# Reading a nanobody interface on a lactococcin 972 family bacteriocin

A glutamate sits on a strand of our target, offering a binder both a charged side chain and a stretch of backbone to pair with. The target is a lactococcin 972 family bacteriocin from Bacillales, and the binder is a nanobody.

Target sequence: MFKFKTIAAGVLALGLLASNSTAFAYSSSGQTFTKSWEKSSTGTNWVINYGFNDLFINEDYTHTKHMTRSHIAQVVNGNGSHADSDKAGNWAGIEVTHKGSTIYYYIK

Starting nanobody: QLQLVESGGGLVQAGGSMRLSCAASGSIIGKHMGWHRQAPGKQRELVAAILGGRTYYDDSVKGRFTISRDNTKNTVYLQMNSLKVEDTAVYYCARLMGKGLDPLYWGQGTQVTVSS

This is the structural model for those sequences.
């Protein structure tokens, strides 16, 4: 069963409560894909940085760190779902070629 | 995190060629990867990066070095041609974090020595 919270500035935060996972989701709602941008959100022991980068190629990205648990940084865009995972205390990060008009970003 | 193991370094004469390999312990798809080097007495510097479908090269190696990857082998390569004594360094494979090409972590490095 999934529960969703909306965060201001067009970001959708999803608190996913399943038997073996908790996830928070964000979206690109209200953002354009013409100039780099980044947003951040935090929980008790974790952080997610997500956004759009135009430095070399246009990319959608999610970077996460969780101090006490293994975690997953995930991007869902027009090219599908892409993820990276790491252990407590390490950054996980994924950067994918941009495609689509609404992009979703997760820490799991 | 991915474990990164560099190989292929050694001694080579100026004008020669050498190919470095970086074996990753898992998938490198969607991950920025690069090569840095540290010459004696110098700071570690970015030499080449592979960023999705694009590459970056430091001006000192453009036209001589080529970065590539094989996603099915989880391996990144650095082909080095027309080597100069100034290319002598320890070469490090690195996982780069998106924005700014900031190095996140590295392998143990492989020594390249170019003799005149």
């Amino acid at each position: 069963m999934f529960k969703f919270k909306t965060i201001a500035a067009g970001v959708l935060a999803l608190g996913l409560l399943a038997s073996n996972s908790t996830a928070f989701a964000y979206s690109s709602s209200g953002q354009t894909f013409t100039k780099s941008w980044e947003k951040s959100s935090t929980g008790t022991n974790w952080v997610i940085n997500y956004g759009f980068n135009d430095l070399f190629i246009n990319e959608d990205y999610t970077h996460t760190k969780h101090m006490t648990r293994s975690h997953i940084a995930q991007v869902v865009n027009g090219n599908g779902s892409h993820a990276d995972s790491d252990k407590a205390g390490n950054w996980a990060g994924i950067e994918v070629t941009h495609k689509g008009s609404t992009i979703y970003y997760y820490i799991k | 995190q991915l474990q990164l193991v560099e190989s292929g370094g050694g001694l080579v004469q100026a004008g020669g060629s050498m190919r470095l390999s970086c074996a990753a312990s898992g998938s490198i798809i969607g991950k920025h990867m690069g090569w840095h080097r540290q010459a004696p007495g110098k700071q570690r510097e970015l030499v080449a990066a592979i960023l999705g479908g694009r590459t970056y090269y430091d001006d000192s190696v453009k036209g001589r070095f080529t970065i590539s990857r094989d996603n099915t082998k989880n391996t990144v390569y650095l082909q080095m041609n027309s080597l100069k004594v100034e290319d002598t360094a320890v070469y490090y494979c690195a996982r780069l974090m998106g924005k700014g090409l900031d190095p996140l972590y590295w392998g143990q490095g492989t020594q390249v020595t170019v003799s005149s």

Numbering runs sequentially along each chain and follows no antibody scheme. Our glutamate is target E95, met at the start by the binder's CDR1 and CDR3 loops. The target's strands also present H63, H82 and W91, while a loop presents L55, F56 and I57.

Every structure and outcome here comes from computation, with nothing measured at the bench. We compare each design with the parent sequence, meaning the best one so far.

## Design 1: R95S

Q: Binder R95, in CDR3, forms a salt bridge with target E95 and a hydrogen bond to the backbone of target G93. We need a binder at least as good as the parent sequence. Does R95S clear that bar?

A: No, it is predicted to fall short. The variant cannot be placed reliably on the target. Losing the positive charge opposite the glutamate is the likely cause.

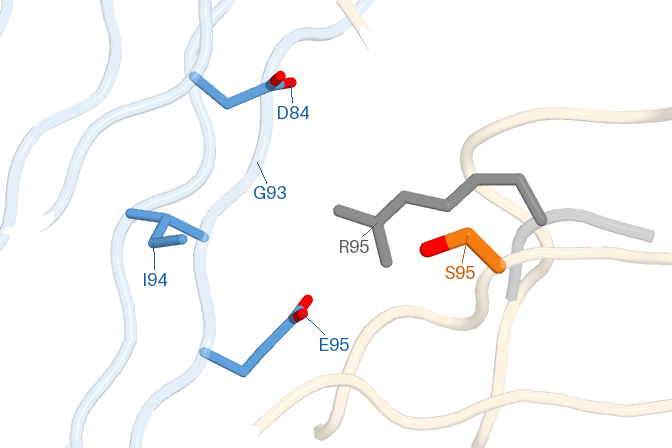
R95S near target D84, G93, I94 and E95, with the old side chain gray, the new one orange and target residues blue. The close-ups each come from a single predicted structure, whose polar contacts are dashed; the text goes by what most predictions agree on, which may be fewer bonds.

## Design 2: M97F

Q: Binder M97, in CDR3, rests against target H63, W91 and G93. In what direction, if any, would M97F move binding?

A: Upward, by prediction, and we carry it forward. The new ring lies against target H63. A flat, rigid side chain may suit this aromatic patch, though no added contact accounts for the gain.

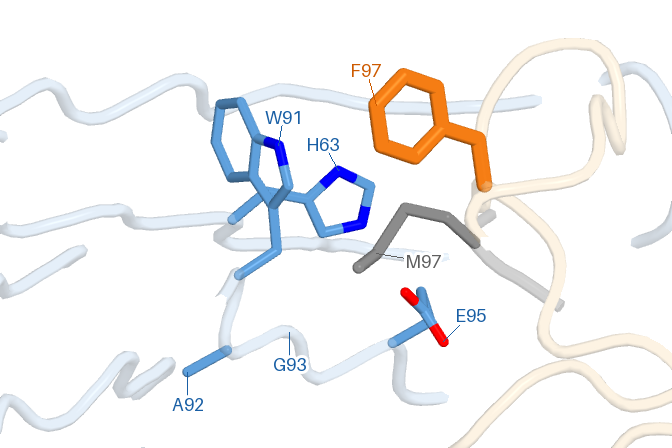
M97F beside target H63, W91 and G93.

## Design 3: G30N

Q: Binder G30, in CDR1, shares a backbone-to-backbone hydrogen bond with target E95. What is the verdict on G30N?

A: Beneficial in the model, so it joins the parent sequence. Asparagine keeps the backbone bond, hydrogen-bonds to target H82 and leans on target I94. It probably helps by reaching neighbors that glycine cannot.

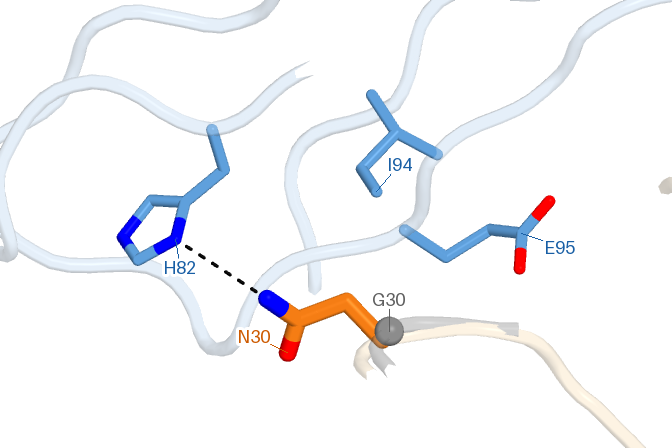
G30N with target H82, I94 and E95.

## Design 4: R95D

Q: Binder R95 still engages target E95 and G93. Does R95D at least match the parent sequence?

A: No, predicted binding falls far short. No dependable bound structure emerges. Aspartate reverses the charge, plausibly turning attraction to target E95 into repulsion.

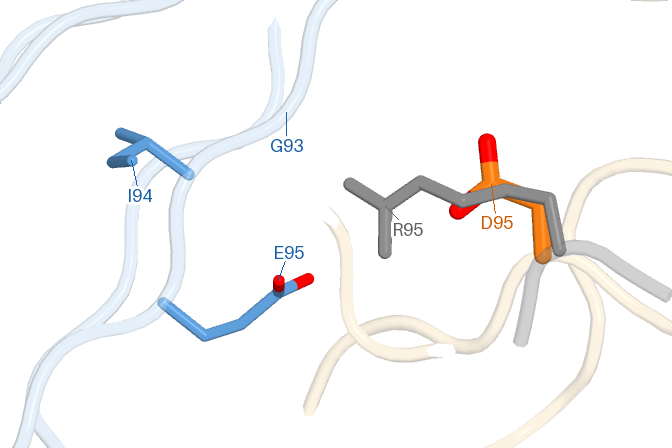
R95D near target G93, I94 and E95.

## Design 5: L101Y

Q: Binder L101, in CDR3, nestles against target L55 and F56. Which way, if at all, would L101Y shift binding?

A: Downward, the prediction says, so leucine stays. Tyrosine touches the same residues, so the contacts alone do not explain the loss. Its bulk or polar hydroxyl may fit this greasy loop less well.

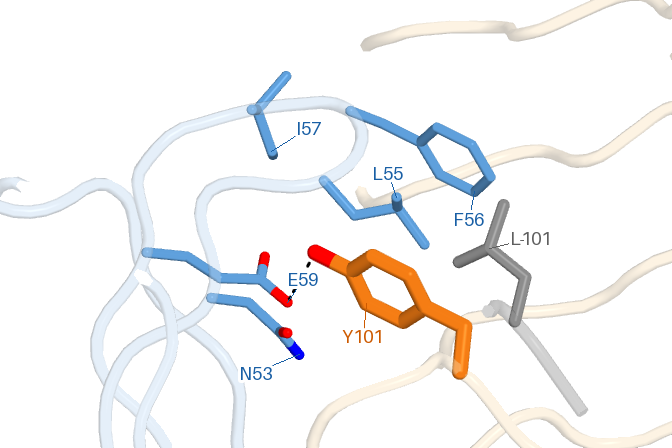
L101Y beside target L55, F56 and I57.

## Design 6: R95E

Q: Recall that binder R95 pairs with target E95 and bonds to the backbone of target G93. What is the verdict on R95E?

A: Strongly detrimental, as computed, and arginine remains. The model finds no trustworthy placement. Glutamate reaches farther than aspartate but presumably brings the same clash of like charges.

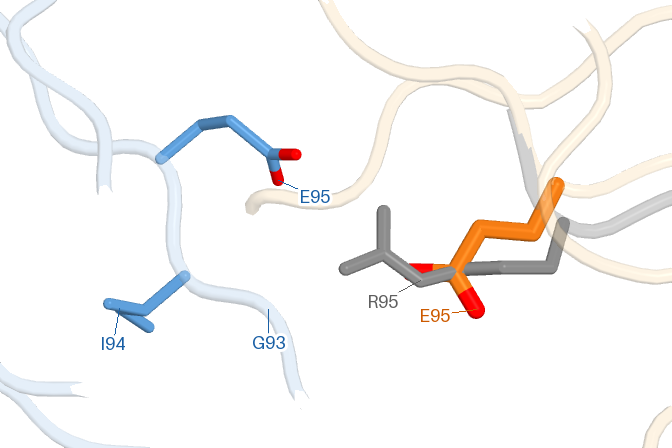
R95E near target G93, I94 and E95.

## Design 7: Y56L

Q: Binder Y56, in CDR2, lies against target F56. Is Y56L at least as good as the parent sequence?

A: No, it is predicted to miss by a wide margin. Leucine still meets target F56, which suggests that an aromatic ring supplies a fit that a smaller, branched side chain cannot. Keeping a contact need not mean keeping its quality.

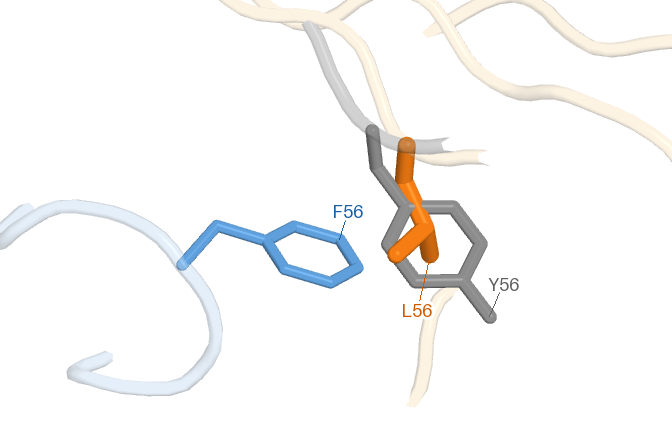
Y56L next to target F56.

## Design 8: R54P

Q: Binder R54, in CDR2, leans on target I57. In what direction, if any, would R54P move binding?

A: Predicted binding stays about where it is, and we keep arginine. Proline also touches target I57, so this contact seems to need neither charge nor length.

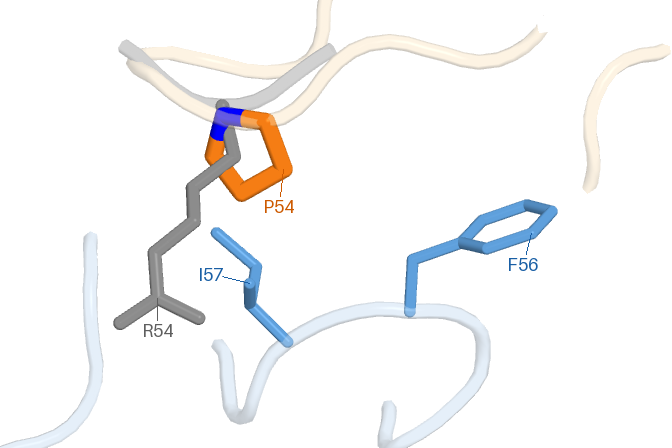
R54P beside target F56 and I57.

## Design 9: K31R

Q: Binder K31, in CDR1, rests on target D84 and forms a salt bridge with it. How should we judge K31R?

A: Detrimental, by prediction, so lysine stays. Arginine preserves those interactions, and binder H32 gains contact with target F56. These contacts leave the decline unexplained.

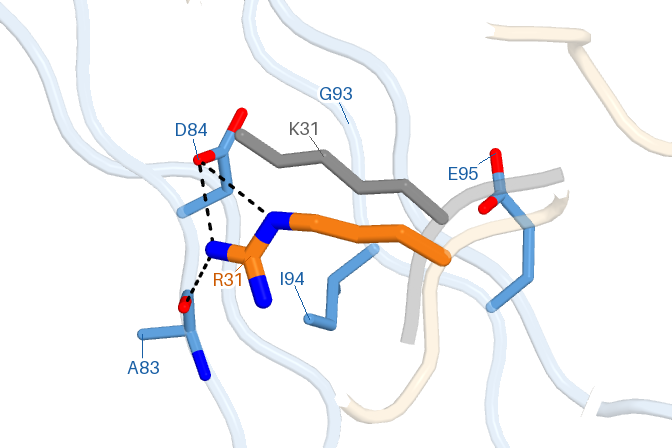
K31R with target A83, D84 and E95.

## Design 10: N30I

Q: Binder N30 hydrogen-bonds to target H82, touches target I94 and pairs with the backbone of target E95. Does N30I meet the standard of the parent sequence?

A: No, its computed binding falls far below it. The variant has no reliable bound arrangement. Isoleucine cannot make the side-chain hydrogen bond, and its branching near the main chain may disturb the backbone pairing.

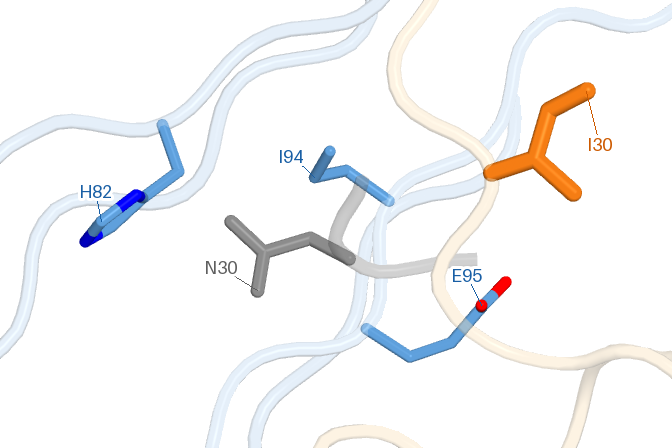
N30I, with the variant laid onto the earlier design's pose, near target H82, I94 and E95.

## Design 11: F97L

Q: In the current parent sequence, binder F97 covers target H63, W91 and G93. Where, if anywhere, would F97L take binding?

A: Sharply downward in the model, so phenylalanine stays. Leucine touches only target H63. In this background, the binder may depend on the ring's broader coverage.

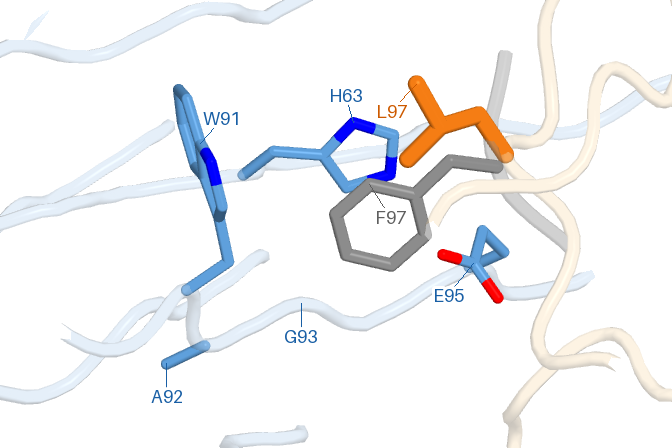
F97L beside target H63, W91 and G93.

## Design 12: L96R

Q: Binder L96, in CDR3, only grazes target E95. What is the verdict on L96R?

A: Beneficial, as predicted binding goes, and we adopt it. Arginine lies along target N53 and L55 and hydrogen-bonds to the L55 backbone. Its reach and polar tip probably anchor CDR3 to the target's loop.

Elsewhere, binder N30, H32 and L46 gain packing against target H82, I57 and F56, respectively. Binder Q1 loses its backbone hydrogen bond to target D86, and binder K31 and H32 lose packing against target D84 and E59.

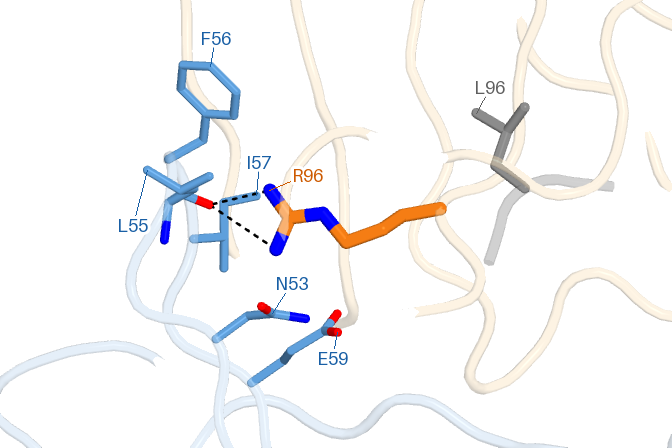
L96R among target N53, L55, F56, I57 and E59.

## Design 13: P103R

Q: Binder P103, in CDR3, makes no lasting contact with the target. Does P103R clear the bar set by the parent sequence?

A: Yes, it is predicted to surpass it, and we carry it forward. Arginine forms a salt bridge with target E38, the likely source of the gain.

Binder N30 also reaches target V96, binder R96 bonds to the backbone of target I57, and binder K99 gains a backbone hydrogen bond to target Y61. The salt bridge from binder K31 to target D84 disappears.

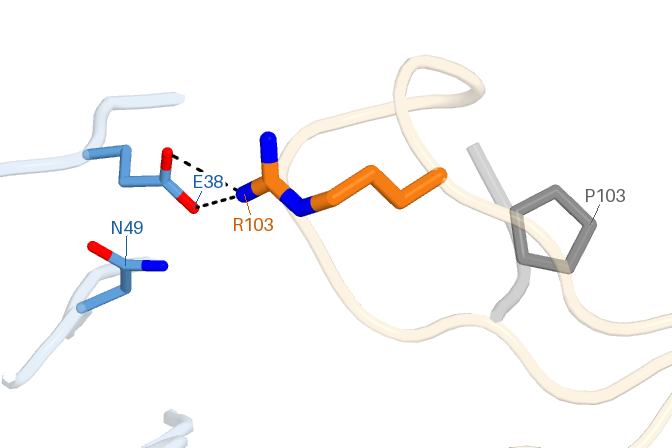
P103R, with the old binder laid onto the new pose, near target E38 and N49.

## Design 14: F97L

Q: Binder F97 still covers target H63, W91 and G93, but the parent sequence now carries R96 and R103. In what direction, if any, would F97L move binding here?

A: In neither; predicted binding roughly holds, and we retain phenylalanine. Leucine touches target H63 and makes a backbone hydrogen bond to it. Binder K31 regains its bridge to target D84, while binder N30 loses target V96, and binder Y56 and R96 lose their contacts with target I57.

Compare design 11. The added arginines may make the ring less necessary, a reminder that a mutation's effect depends on its background.

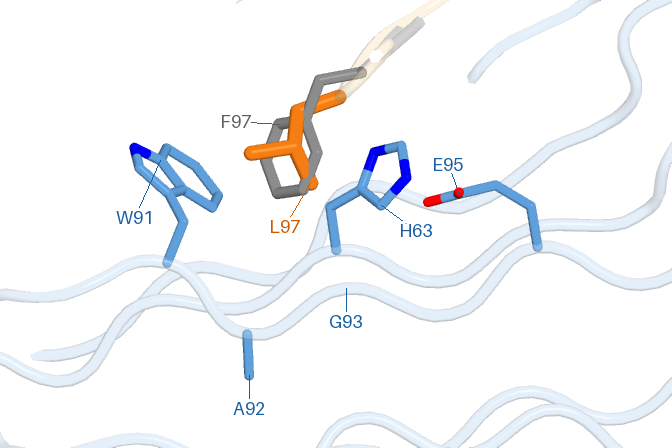
F97L with target H63, W91, A92 and G93.

## Design 15: G52N

Q: Binder G52, in CDR2, has no consistent partner on the target. What is our ruling on G52N?

A: Neutral, by prediction, so glycine stays. Asparagine merely brushes target E95, while binder N30 and L51 lose packing against target H82 and E59, respectively. The new side chain seems to find little to hold.

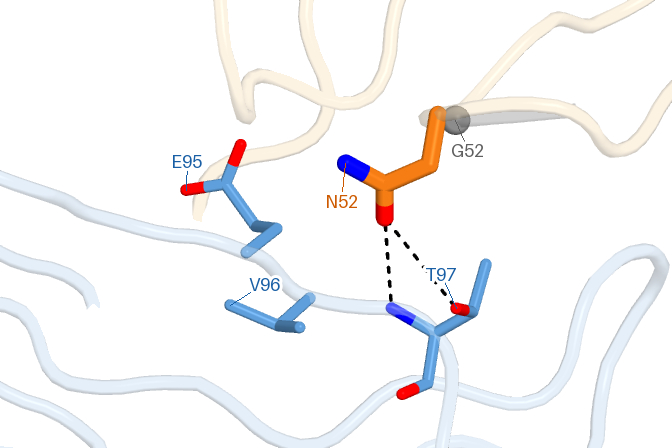
G52N near target E95, V96 and T97.

## Design 16: Y105I

Q: Binder Y105, in CDR3, just skims target W91. Is Y105I at least the equal of the parent sequence?

A: Yes, it about matches it in the model, though without replacing it. Isoleucine makes no persistent target contact, suggesting that this position is peripheral.

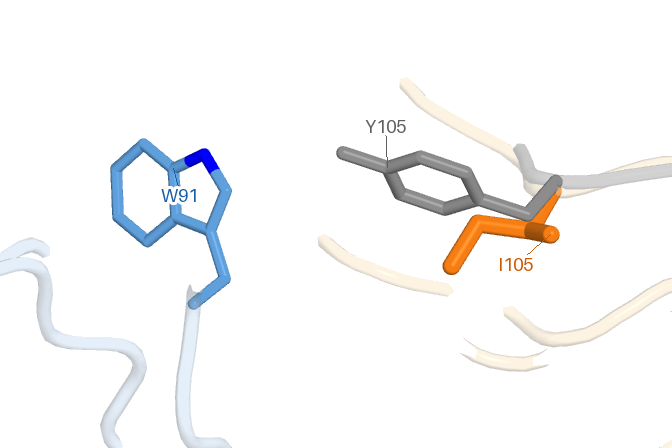
Y105I near target W91.

## Design 17: N30G

Q: Binder N30 now sits against target H82, I94 and V96, hydrogen-bonding to H82 and the target E95 backbone. Which way, if any, would N30G move binding?

A: Downward, as computed, so asparagine stays. Glycine scarcely reaches target E95. Binder L51 loses target T97, although binder K31 recovers its bridge to target D84. As in design 3, the asparagine side chain appears to secure this stretch.

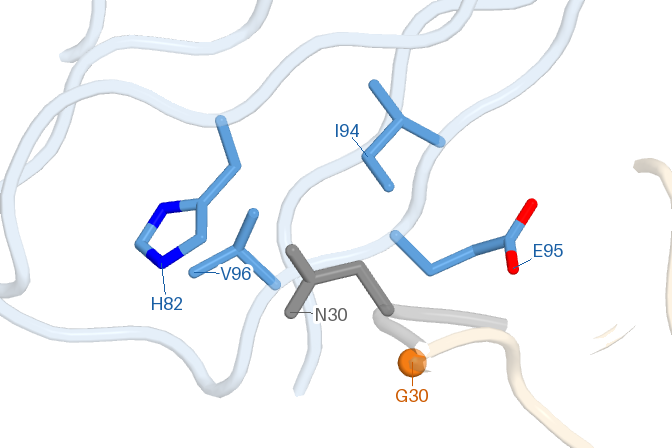
N30G with target H82, I94, E95 and V96.

## Design 18: R95K

Q: Binder R95 bridges to target E95 and bonds to the backbone of target G93. What is the verdict on R95K?

A: Neutral in the prediction, and the parent sequence stands. Lysine keeps the salt bridge without the bond to target G93, suggesting that positive charge is what matters most here.

Binder Q1, K31 and H32 gain interactions with target N90, D84 and E59, respectively. Binder N30 loses target V96, and binder Y56 and R96 let go of target I57.

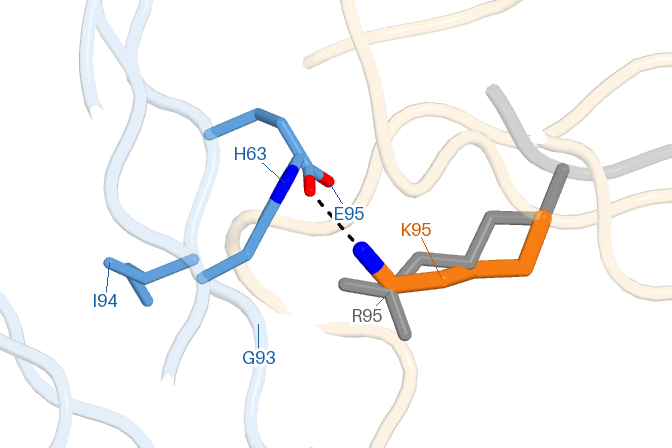
R95K near target H63, G93, I94 and E95.

## What this target wants

The best design overall carries G30N, L96R, M97F and P103R. It is predicted to bind far better than the start, and its interface is modelled with confidence.

Final nanobody: QLQLVESGGGLVQAGGSMRLSCAASGSIINKHMGWHRQAPGKQRELVAAILGGRTYYDDSVKGRFTISRDNTKNTVYLQMNSLKVEDTAVYYCARRFGKGLDRLYWGQGTQVTVSS

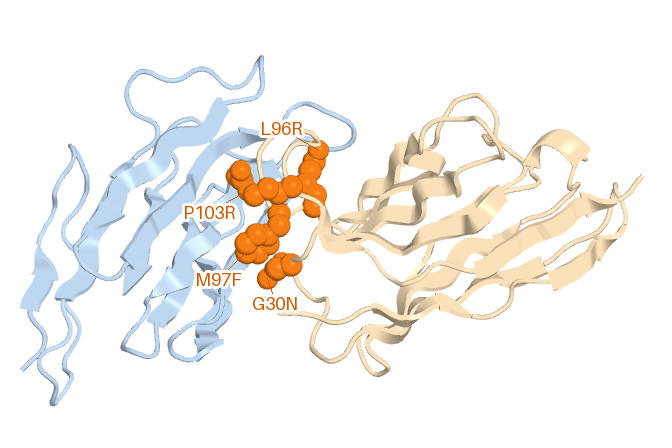
The whole final complex, with the target pale blue, the binder pale orange and side chains that differ from the start as orange spheres.

The predictions favor a CDR3 that answers the target's acidic residues with positive charge. That means arginine or lysine at binder position 95 for target E95, and arginine at binder 103 for target E38. Arginine at binder 96 grips the backbone of the target's loop and, in the final model, bridges to target E59.

They also favor binder N30 beside target H82, and binder Y56 and L101 against target F56. Phenylalanine is the safest choice at binder 97, facing target H63 and W91, since leucine keeps pace only once the added arginines are present. Binder positions 52, 54 and 105 tolerate the mutations tried.

In the binder, the predictions argue against removing or, above all, reversing the charge at 95. They also disfavor isoleucine or glycine at 30, leucine at 56, tyrosine at 101 and arginine at 31.